Interviewer: The target is a COX assembly mitochondrial protein from flowering plants, with this sequence: MEEVGRDRTGCENLQRALSECHQRFGPGATRDAACRHLNRALAECLVSFVCPEESEAVRTLCGSGGTRLKRSQCQQAQLSLSVCISSHQPD

The starting binder is a nanobody, numbered sequentially along its chain: QVQLVESGGGLVQAGGSLRLSCAASGSISSFSIMGWYRQAPGKQRELVATITLGGLTAYADSVKGRFTISRDNAKNTVYLQMNSLKPEDTAVYYCRHVLFEDGGLQWYWGQGTQVTVSS

Co-folded model of the target and the binder:
């Protein structure tokens, strides 16, 4: 099946996983807790399509513990990402 | 559908203070960025401040040290405390909210509130 030859999103599997998680649990606090990790993962995935360069910088600079310089660069990347997301004008 | 309601604008003398509020309707989201933008006559809308759900803040250089953004997550409300106001701060201030709901990211603007700083 050649329909999958173009990966449109890395998020489709997460969307499916979240939907399946919601089917396992009835609405309420139990569902919220059980599916919370999937909600967060999907939101982060979608953000990577809205602000790809800023997301890559966070992934790169915030992925390790380390030096004072690395932590400062991570914080700057996180700020740039939040500004980019906030400033986005969807069509 | 989320609605944003701003309040707190008005006329104030230079050196004075104002506090803006923006309440968002709807459920509390697992992902949220709230913020303030402003637009002066004849100028482009510009970022003033943003704050993430976890409290990470960013400010425009022109307002650092004078303005403070904060949020009350239980009330879905963002605030902008504006101190030491200058005539150059005169603008319409817009609330901005980005959130994750119904499997997607959503972006909202408020209608704006006027802030006028007289010399």
């Amino acid at each position: 099946m050649e329909e999958v030859g173009r990966d449109r999103t890395g998020c489709e599997n997460l969307q499916r996983a979240l939907s399946e998680c919601h089917q396992r649990f009835g609405p309420g606090a139990t569902r919220d807790a059980a599916c919370r990790h999937l909600n967060r993962a999907l939101a982060e995935c979608l953000v990577s399509f809205v602000c790809p360069e800023e997301s890559e910088a966070v992934r790169t600079l915030c992925g390790s513990g380390g030096t004072r310089l690395k932590r400062s660069q991570c914080q700057q990347a996180q700020l740039s990402l939040s500004v980019c997301i906030s400033s986005h004008q969807p069509d | 559908q989320v609605q944003l309601v701003e309040s707190g604008g008005g006329l104030v003398q230079a050196g004075g203070s104002l506090r803006l509020s923006c309440a968002a309707s709807g459920s509390i989201s697992s992902f949220s960025i709230m913020g303030w933008y402003r637009q002066a006559p004849g100028k482009q809308r510009e970022l003033v401040a943003t704050i993430t759900l976890g409290g990470l803040t960013a400010y425009a250089d022109s307002v650092k040290g004078r303005f403070t953004i904060s949020r009350d997550n239980a009330k879905n409300t963002v605030y902008l405390q504006m101190n030491s106001l200058k005539p150059e701060d005169t603008a319409v201030y817009y609330c901005r909210h980005v959130l994750f709901e119904d499997g997607g990211l959503q972006w909202y603007w408020g209608q704006g509130t006027q802030v006028t700083v007289s010399s």

Where do they meet?

Designer: On a mostly helical face of the target, including nonpolar Leu42, Ala43, Leu46, Val47 and Ile85, with a loop around Pro90 at its edge. Every structure and binding outcome here is a computed prediction, with no measurement behind it.

Interviewer: What does F100L+W107F do, in CDR3?

Designer: It ranks far lower than the start, with no reliable pose. Binder Phe100 originally rests against target Asn39, Leu42, Ala43 and Leu46. Binder Trp107 meets target Val50, His88 and Pro90 and hydrogen-bonds to the Ile85 backbone. Phenylalanine lacks that ring NH, but this pair alone cannot assign blame.

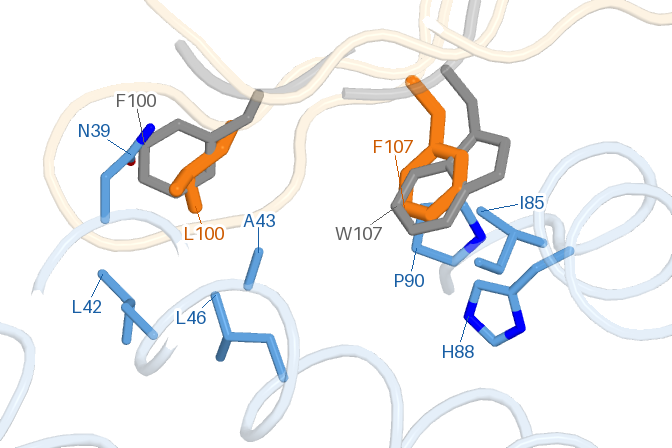
F100L+W107F near target Leu42, Ala43, Ile85 and His88, with old side chains gray, new ones orange and target residues blue. Only one of the repeated predictions is pictured each time, with dashes for its possible hydrogen bonds; a bond that most other predictions lack is treated as absent in the text.

Interviewer: And V98I, in the same loop?

Designer: Predicted affinity is much lower, and the complex becomes uncertain. Binder Val98 sits against target Ile85. Isoleucine adds only a methylene, so I infer there is little spare room.

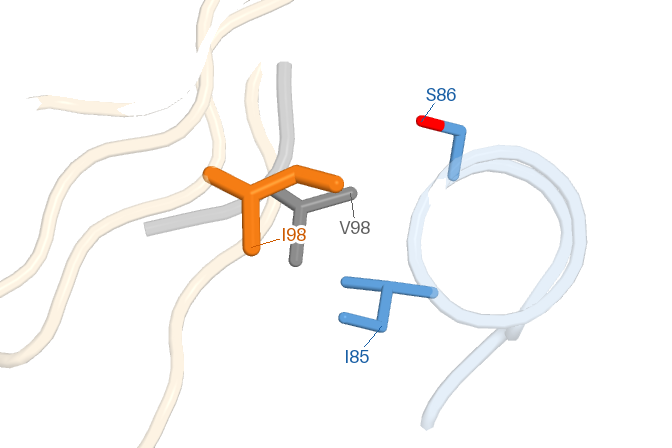
V98I beside target Ile85 and Ser86.

Interviewer: What about R96Y, at the base of CDR3?

Designer: It is a far poorer predicted binder, without a dependable pose. Binder Arg96 hydrogen-bonds to the target backbone at Ser86 and His88. A rigid ring probably cannot reach those groups as a flexible polar chain does.

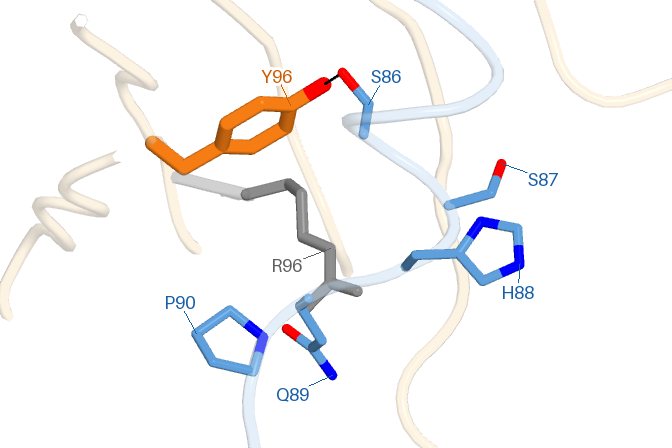
R96Y with the target stretch from Ser86 to Pro90.

Interviewer: How does F100L fare alone?

Designer: Predicted binding is essentially unchanged, so the start remains the current lead. Binder Leu100 keeps target Asn39, Leu42 and Ala43 but loses Leu46. The aromatic ring seems dispensable, which points to W107F, alone or in combination, as the earlier pair's problem.

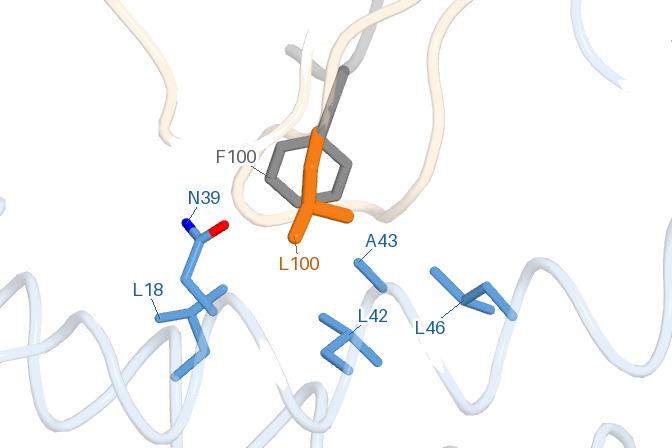
F100L among target Asn39, Leu42, Ala43 and Leu46.

Interviewer: What happens with L56K, in CDR2?

Designer: It is predicted to bind far more weakly, and cannot be placed reliably. Binder Leu56 lies against target Gln78 and Leu79. Burying a charge against that surface may be costly.

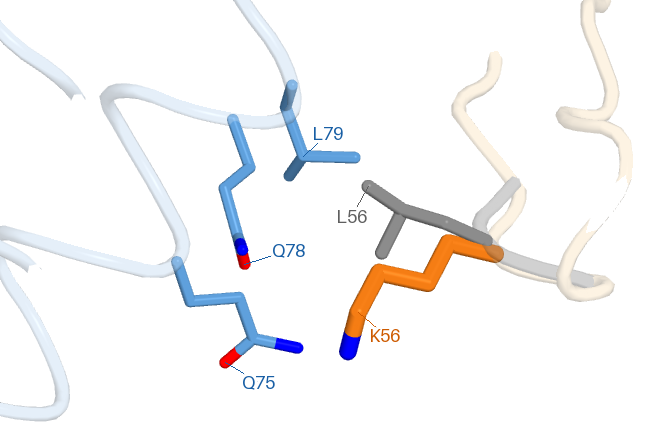
L56K laid onto the earlier pose, near target Gln75, Gln78 and Leu79.

Interviewer: And L56M+F100D?

Designer: That candidate ranks far lower, with no trustworthy pose. Methionine keeps binder position 56 nonpolar, while Asp100 would bring a charge toward target Leu42 and Leu46. I suspect the aspartate, but the effects are not separated.

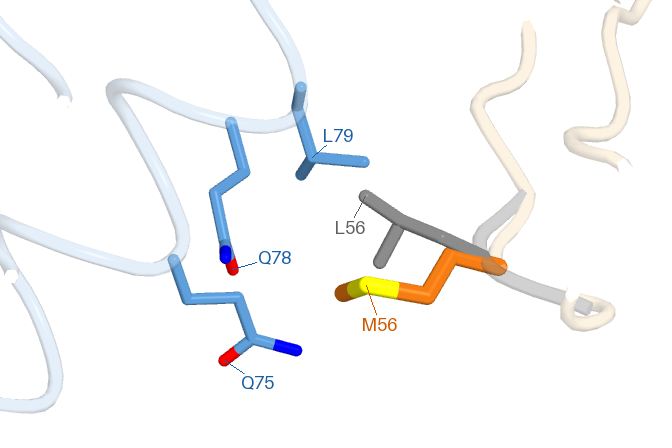
L56M laid onto the earlier pose, beside target Gln75, Gln78 and Leu79.

Interviewer: What about S30K+I33D, in CDR1?

Designer: Predicted binding is sharply reduced, and the docking is uncertain. Binder Ser30 only grazes target Asn39, while binder Ile33 covers target Ser82 and Ile85. Aspartate would replace that nonpolar cover with a charge, though the bulkier lysine could also contribute.

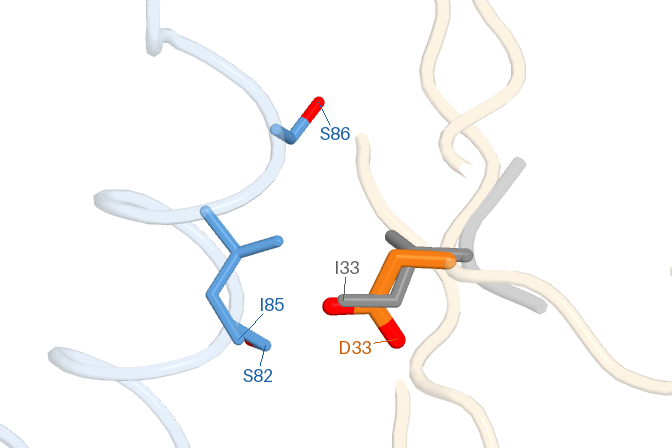
I33D laid onto the earlier pose, near target Ser82, Ile85 and Ser86.

Interviewer: How about F31V+R96Y?

Designer: It is a much poorer predicted binder, lacking a credible pose. Binder Phe31, in CDR1, spans target Ala43, Val47 and Ile85, which valine may be too short to do. But R96Y causes a large drop by itself, so this says little about Val31.

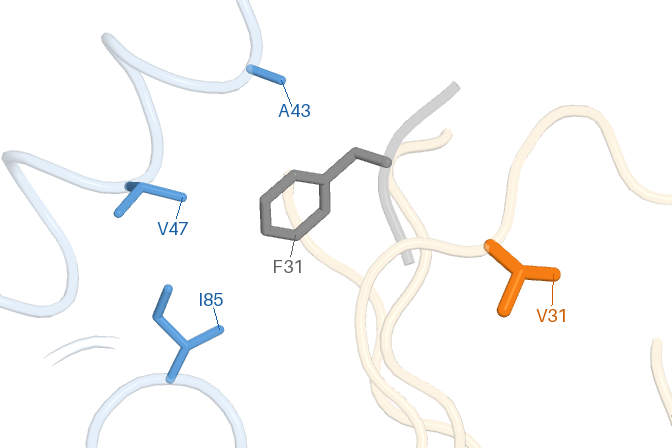
F31V laid onto the earlier pose, with target Ala43, Val47 and Ile85.

Interviewer: And S30L?

Designer: Predicted affinity is far lower, and no pose is convincing. The serine's faint contact with target Asn39 does not explain that. A small polar residue may help shape CDR1.

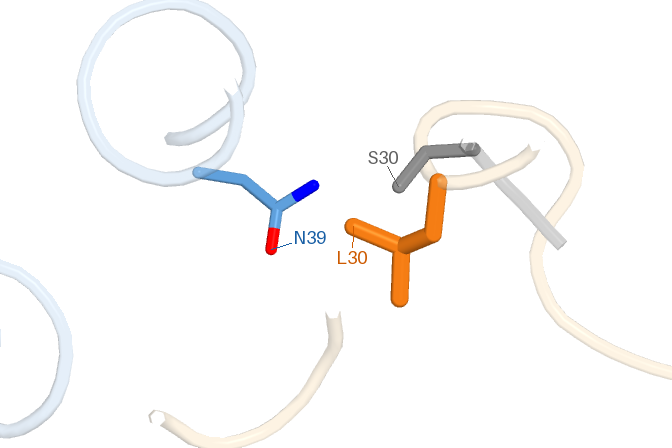
S30L near target Asn39.

Interviewer: What does L105P do, in CDR3?

Designer: It is predicted to bind more weakly. Binder Leu105 touches target Leu46 and Val47, whereas proline reaches only Leu46. Binder Phe31 trades target Val47 and Ile85 for Arg40, and binder Leu47 loses target Val83. Binder Thr52 and Ala58 gain target Leu79, apparently too little to compensate.

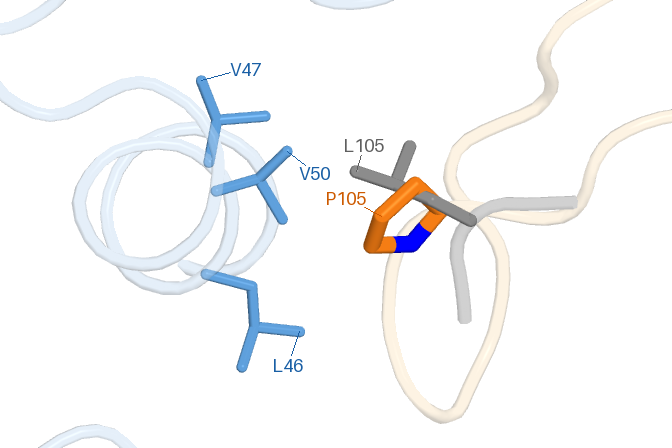
L105P beside target Leu46, Val47 and Val50.

Interviewer: What about L56H+W107I?

Designer: It ranks far lower, with the placement unresolved. Histidine puts a polar ring near target Leu79, and isoleucine gives up the tryptophan's broad surface and its bond to the target Ile85 backbone. Either could matter.

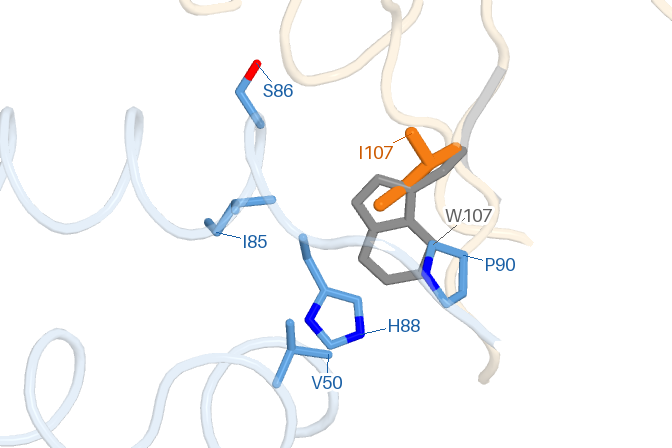
W107I laid onto the earlier pose, near target Val50, Ile85, His88 and Pro90.

Interviewer: And I33R?

Designer: Predicted binding is greatly reduced, with no reliable complex. Binder Ile33 sits on target Ser82 and Ile85, where a long, charged side chain probably fits badly.

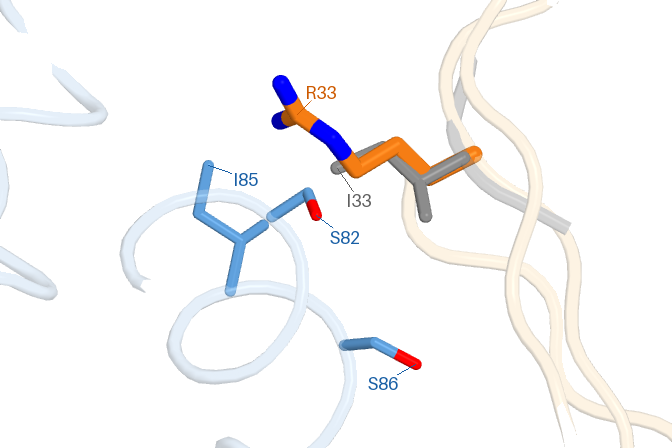
I33R laid onto the earlier pose, beside target Ser82, Ile85 and Ser86.

Interviewer: How does F100I+W107Y do?

Designer: It is predicted to bind much more weakly, and its pose is uncertain. Isoleucine stays nonpolar opposite target Leu42 and Ala43. Tyrosine can donate a hydrogen bond, but from a different position than tryptophan, so it may miss the target Ile85 backbone. Neither edit is isolated.

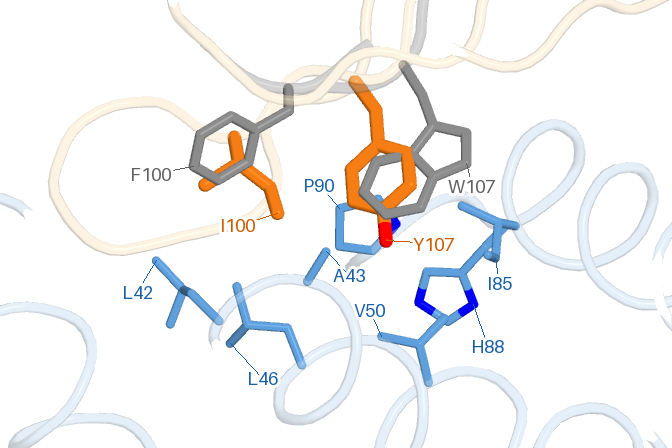
F100I+W107Y with target Leu42, Ala43, Leu46, Ile85 and His88.

Interviewer: What about I33T+F100Y?

Designer: This candidate ranks far lower and has no dependable pose, leaving the start as the current lead. Threonine offers target Ile85 less nonpolar surface, and tyrosine adds a hydroxyl near target Leu42 and Leu46. Either or both may be responsible.

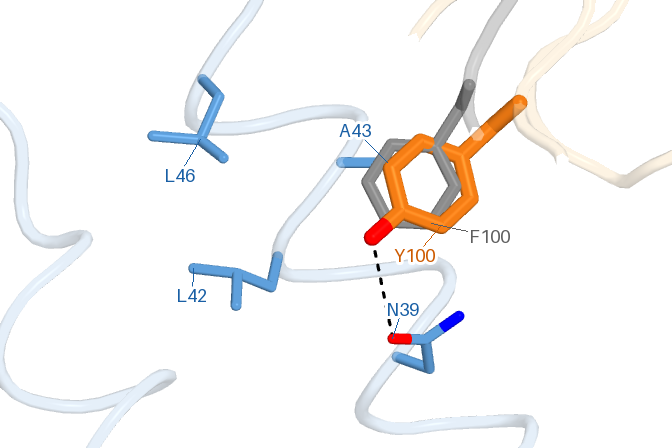
F100Y among target Asn39, Leu42, Ala43 and Leu46.

Interviewer: And F100V+G104M, both in CDR3?

Designer: It is predicted to bind more tightly and becomes the current lead. Binder Val100 keeps target Ala43 and Leu46 but gives up Asn39 and Leu42. Where binder Gly104 brushes target Leu46, methionine lightly touches both Leu46 and Gln15. These contacts do not clearly explain the gain, and neither edit can take the credit alone.

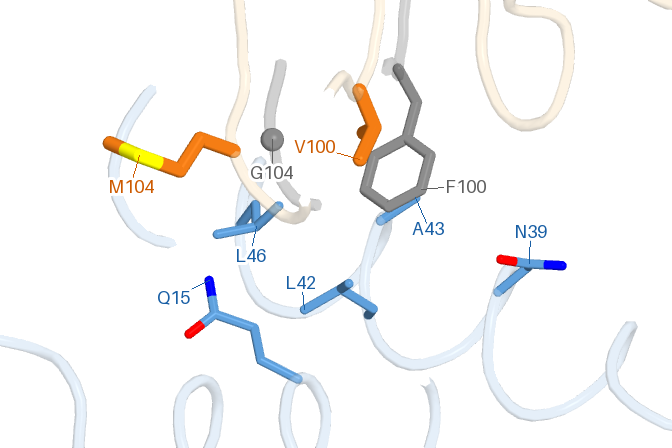
F100V+G104M near target Gln15, Ala43 and Leu46.

Interviewer: What does L56P do on that background?

Designer: Predicted affinity is higher, so the edit is carried forward. In the preceding lead, binder Leu56 contacts target Gln75, Gln78 and Leu79. Proline sits against Gln78 alone and forms a backbone hydrogen bond to it, and the pose shifts. Binder Ser29 gains a hydrogen bond to target Asn39, and binder Phe31 moves from target Ala43 and Val47 to Arg36 and Arg40. Binder Tyr37 loses its bond to the target Ser86 backbone. Proline may stiffen CDR2 in a shape that suits this new seating.

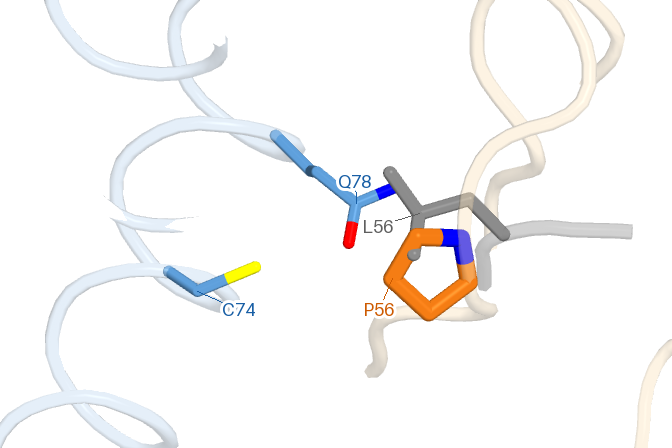
L56P near target Cys74 and Gln78, with the old binder laid onto the new pose.

Interviewer: And R96Q, added to that?

Designer: Predicted binding is improved, making this the current lead. Binder Arg96 lies against target Ser86 and hydrogen-bonds to its side chain, its backbone and Gln89. Glutamine keeps just the bond to Ser86. Binder Phe31 gains a backbone bond to target Asn39, while binder Leu53 loses target Ala43 and binder Trp107 loses target Ser86. The contacts alone do not explain the gain. Perhaps a shorter, neutral chain is easier to bury and, unlike tyrosine, flexible enough to reach Ser86.

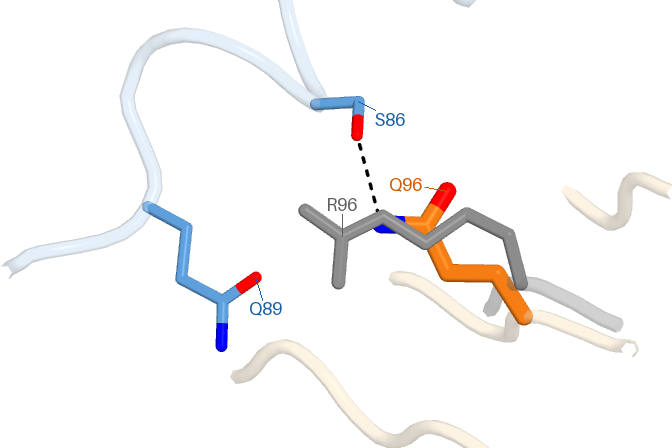
R96Q beside target Ser86 and Gln89.

Interviewer: Which design is best overall?

Designer: The one carrying L56P+R96Q+F100V+G104M. It ranks far higher than the start, and its interface is modelled with confidence. Its sequence is: QVQLVESGGGLVQAGGSLRLSCAASGSISSFSIMGWYRQAPGKQRELVATITLGGPTAYADSVKGRFTISRDNAKNTVYLQMNSLKPEDTAVYYCQHVLVEDGMLQWYWGQGTQVTVSS

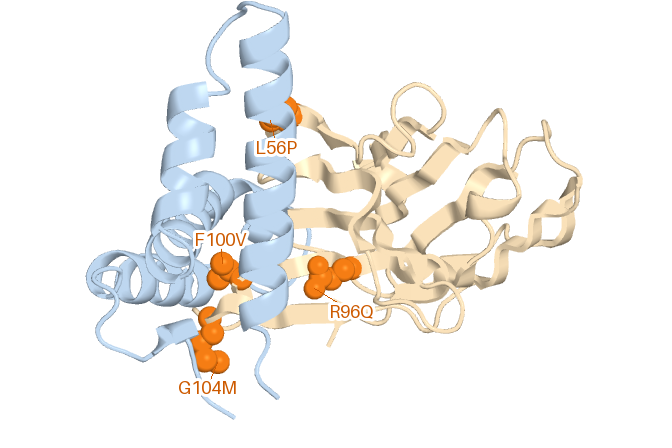
The final complex, with the target pale blue, the binder pale orange and side chains that differ from the start as orange spheres.

Interviewer: So what does this target want from a binder?

Designer: The predictions favor nonpolar cover over the helices. Binder Ile33 and Val98 meet target Ile85, and binder Leu105 meets target Leu46. Binder position 100, facing target Leu42 and Ala43, accepts an aliphatic residue, with valine favored in the company of Met104, which ends up against target Arg6. Binder Trp107 bonds to the target Ile85 backbone and lies along His88 to Pro90, and every candidate replacing it ranks far lower, though always with another edit.

Around that core, the predictions favor neutral, polar Gln96 opposite target Ser86, and Pro56 at target Gln78, with neighboring CDR2 backbone bonded to target Gln75. Binder Phe31 finishes against target Arg36 and Arg40. They disfavor extra bulk at binder positions 30 and 98, arginine at 33, lysine at 56, tyrosine at 96 and proline at 105.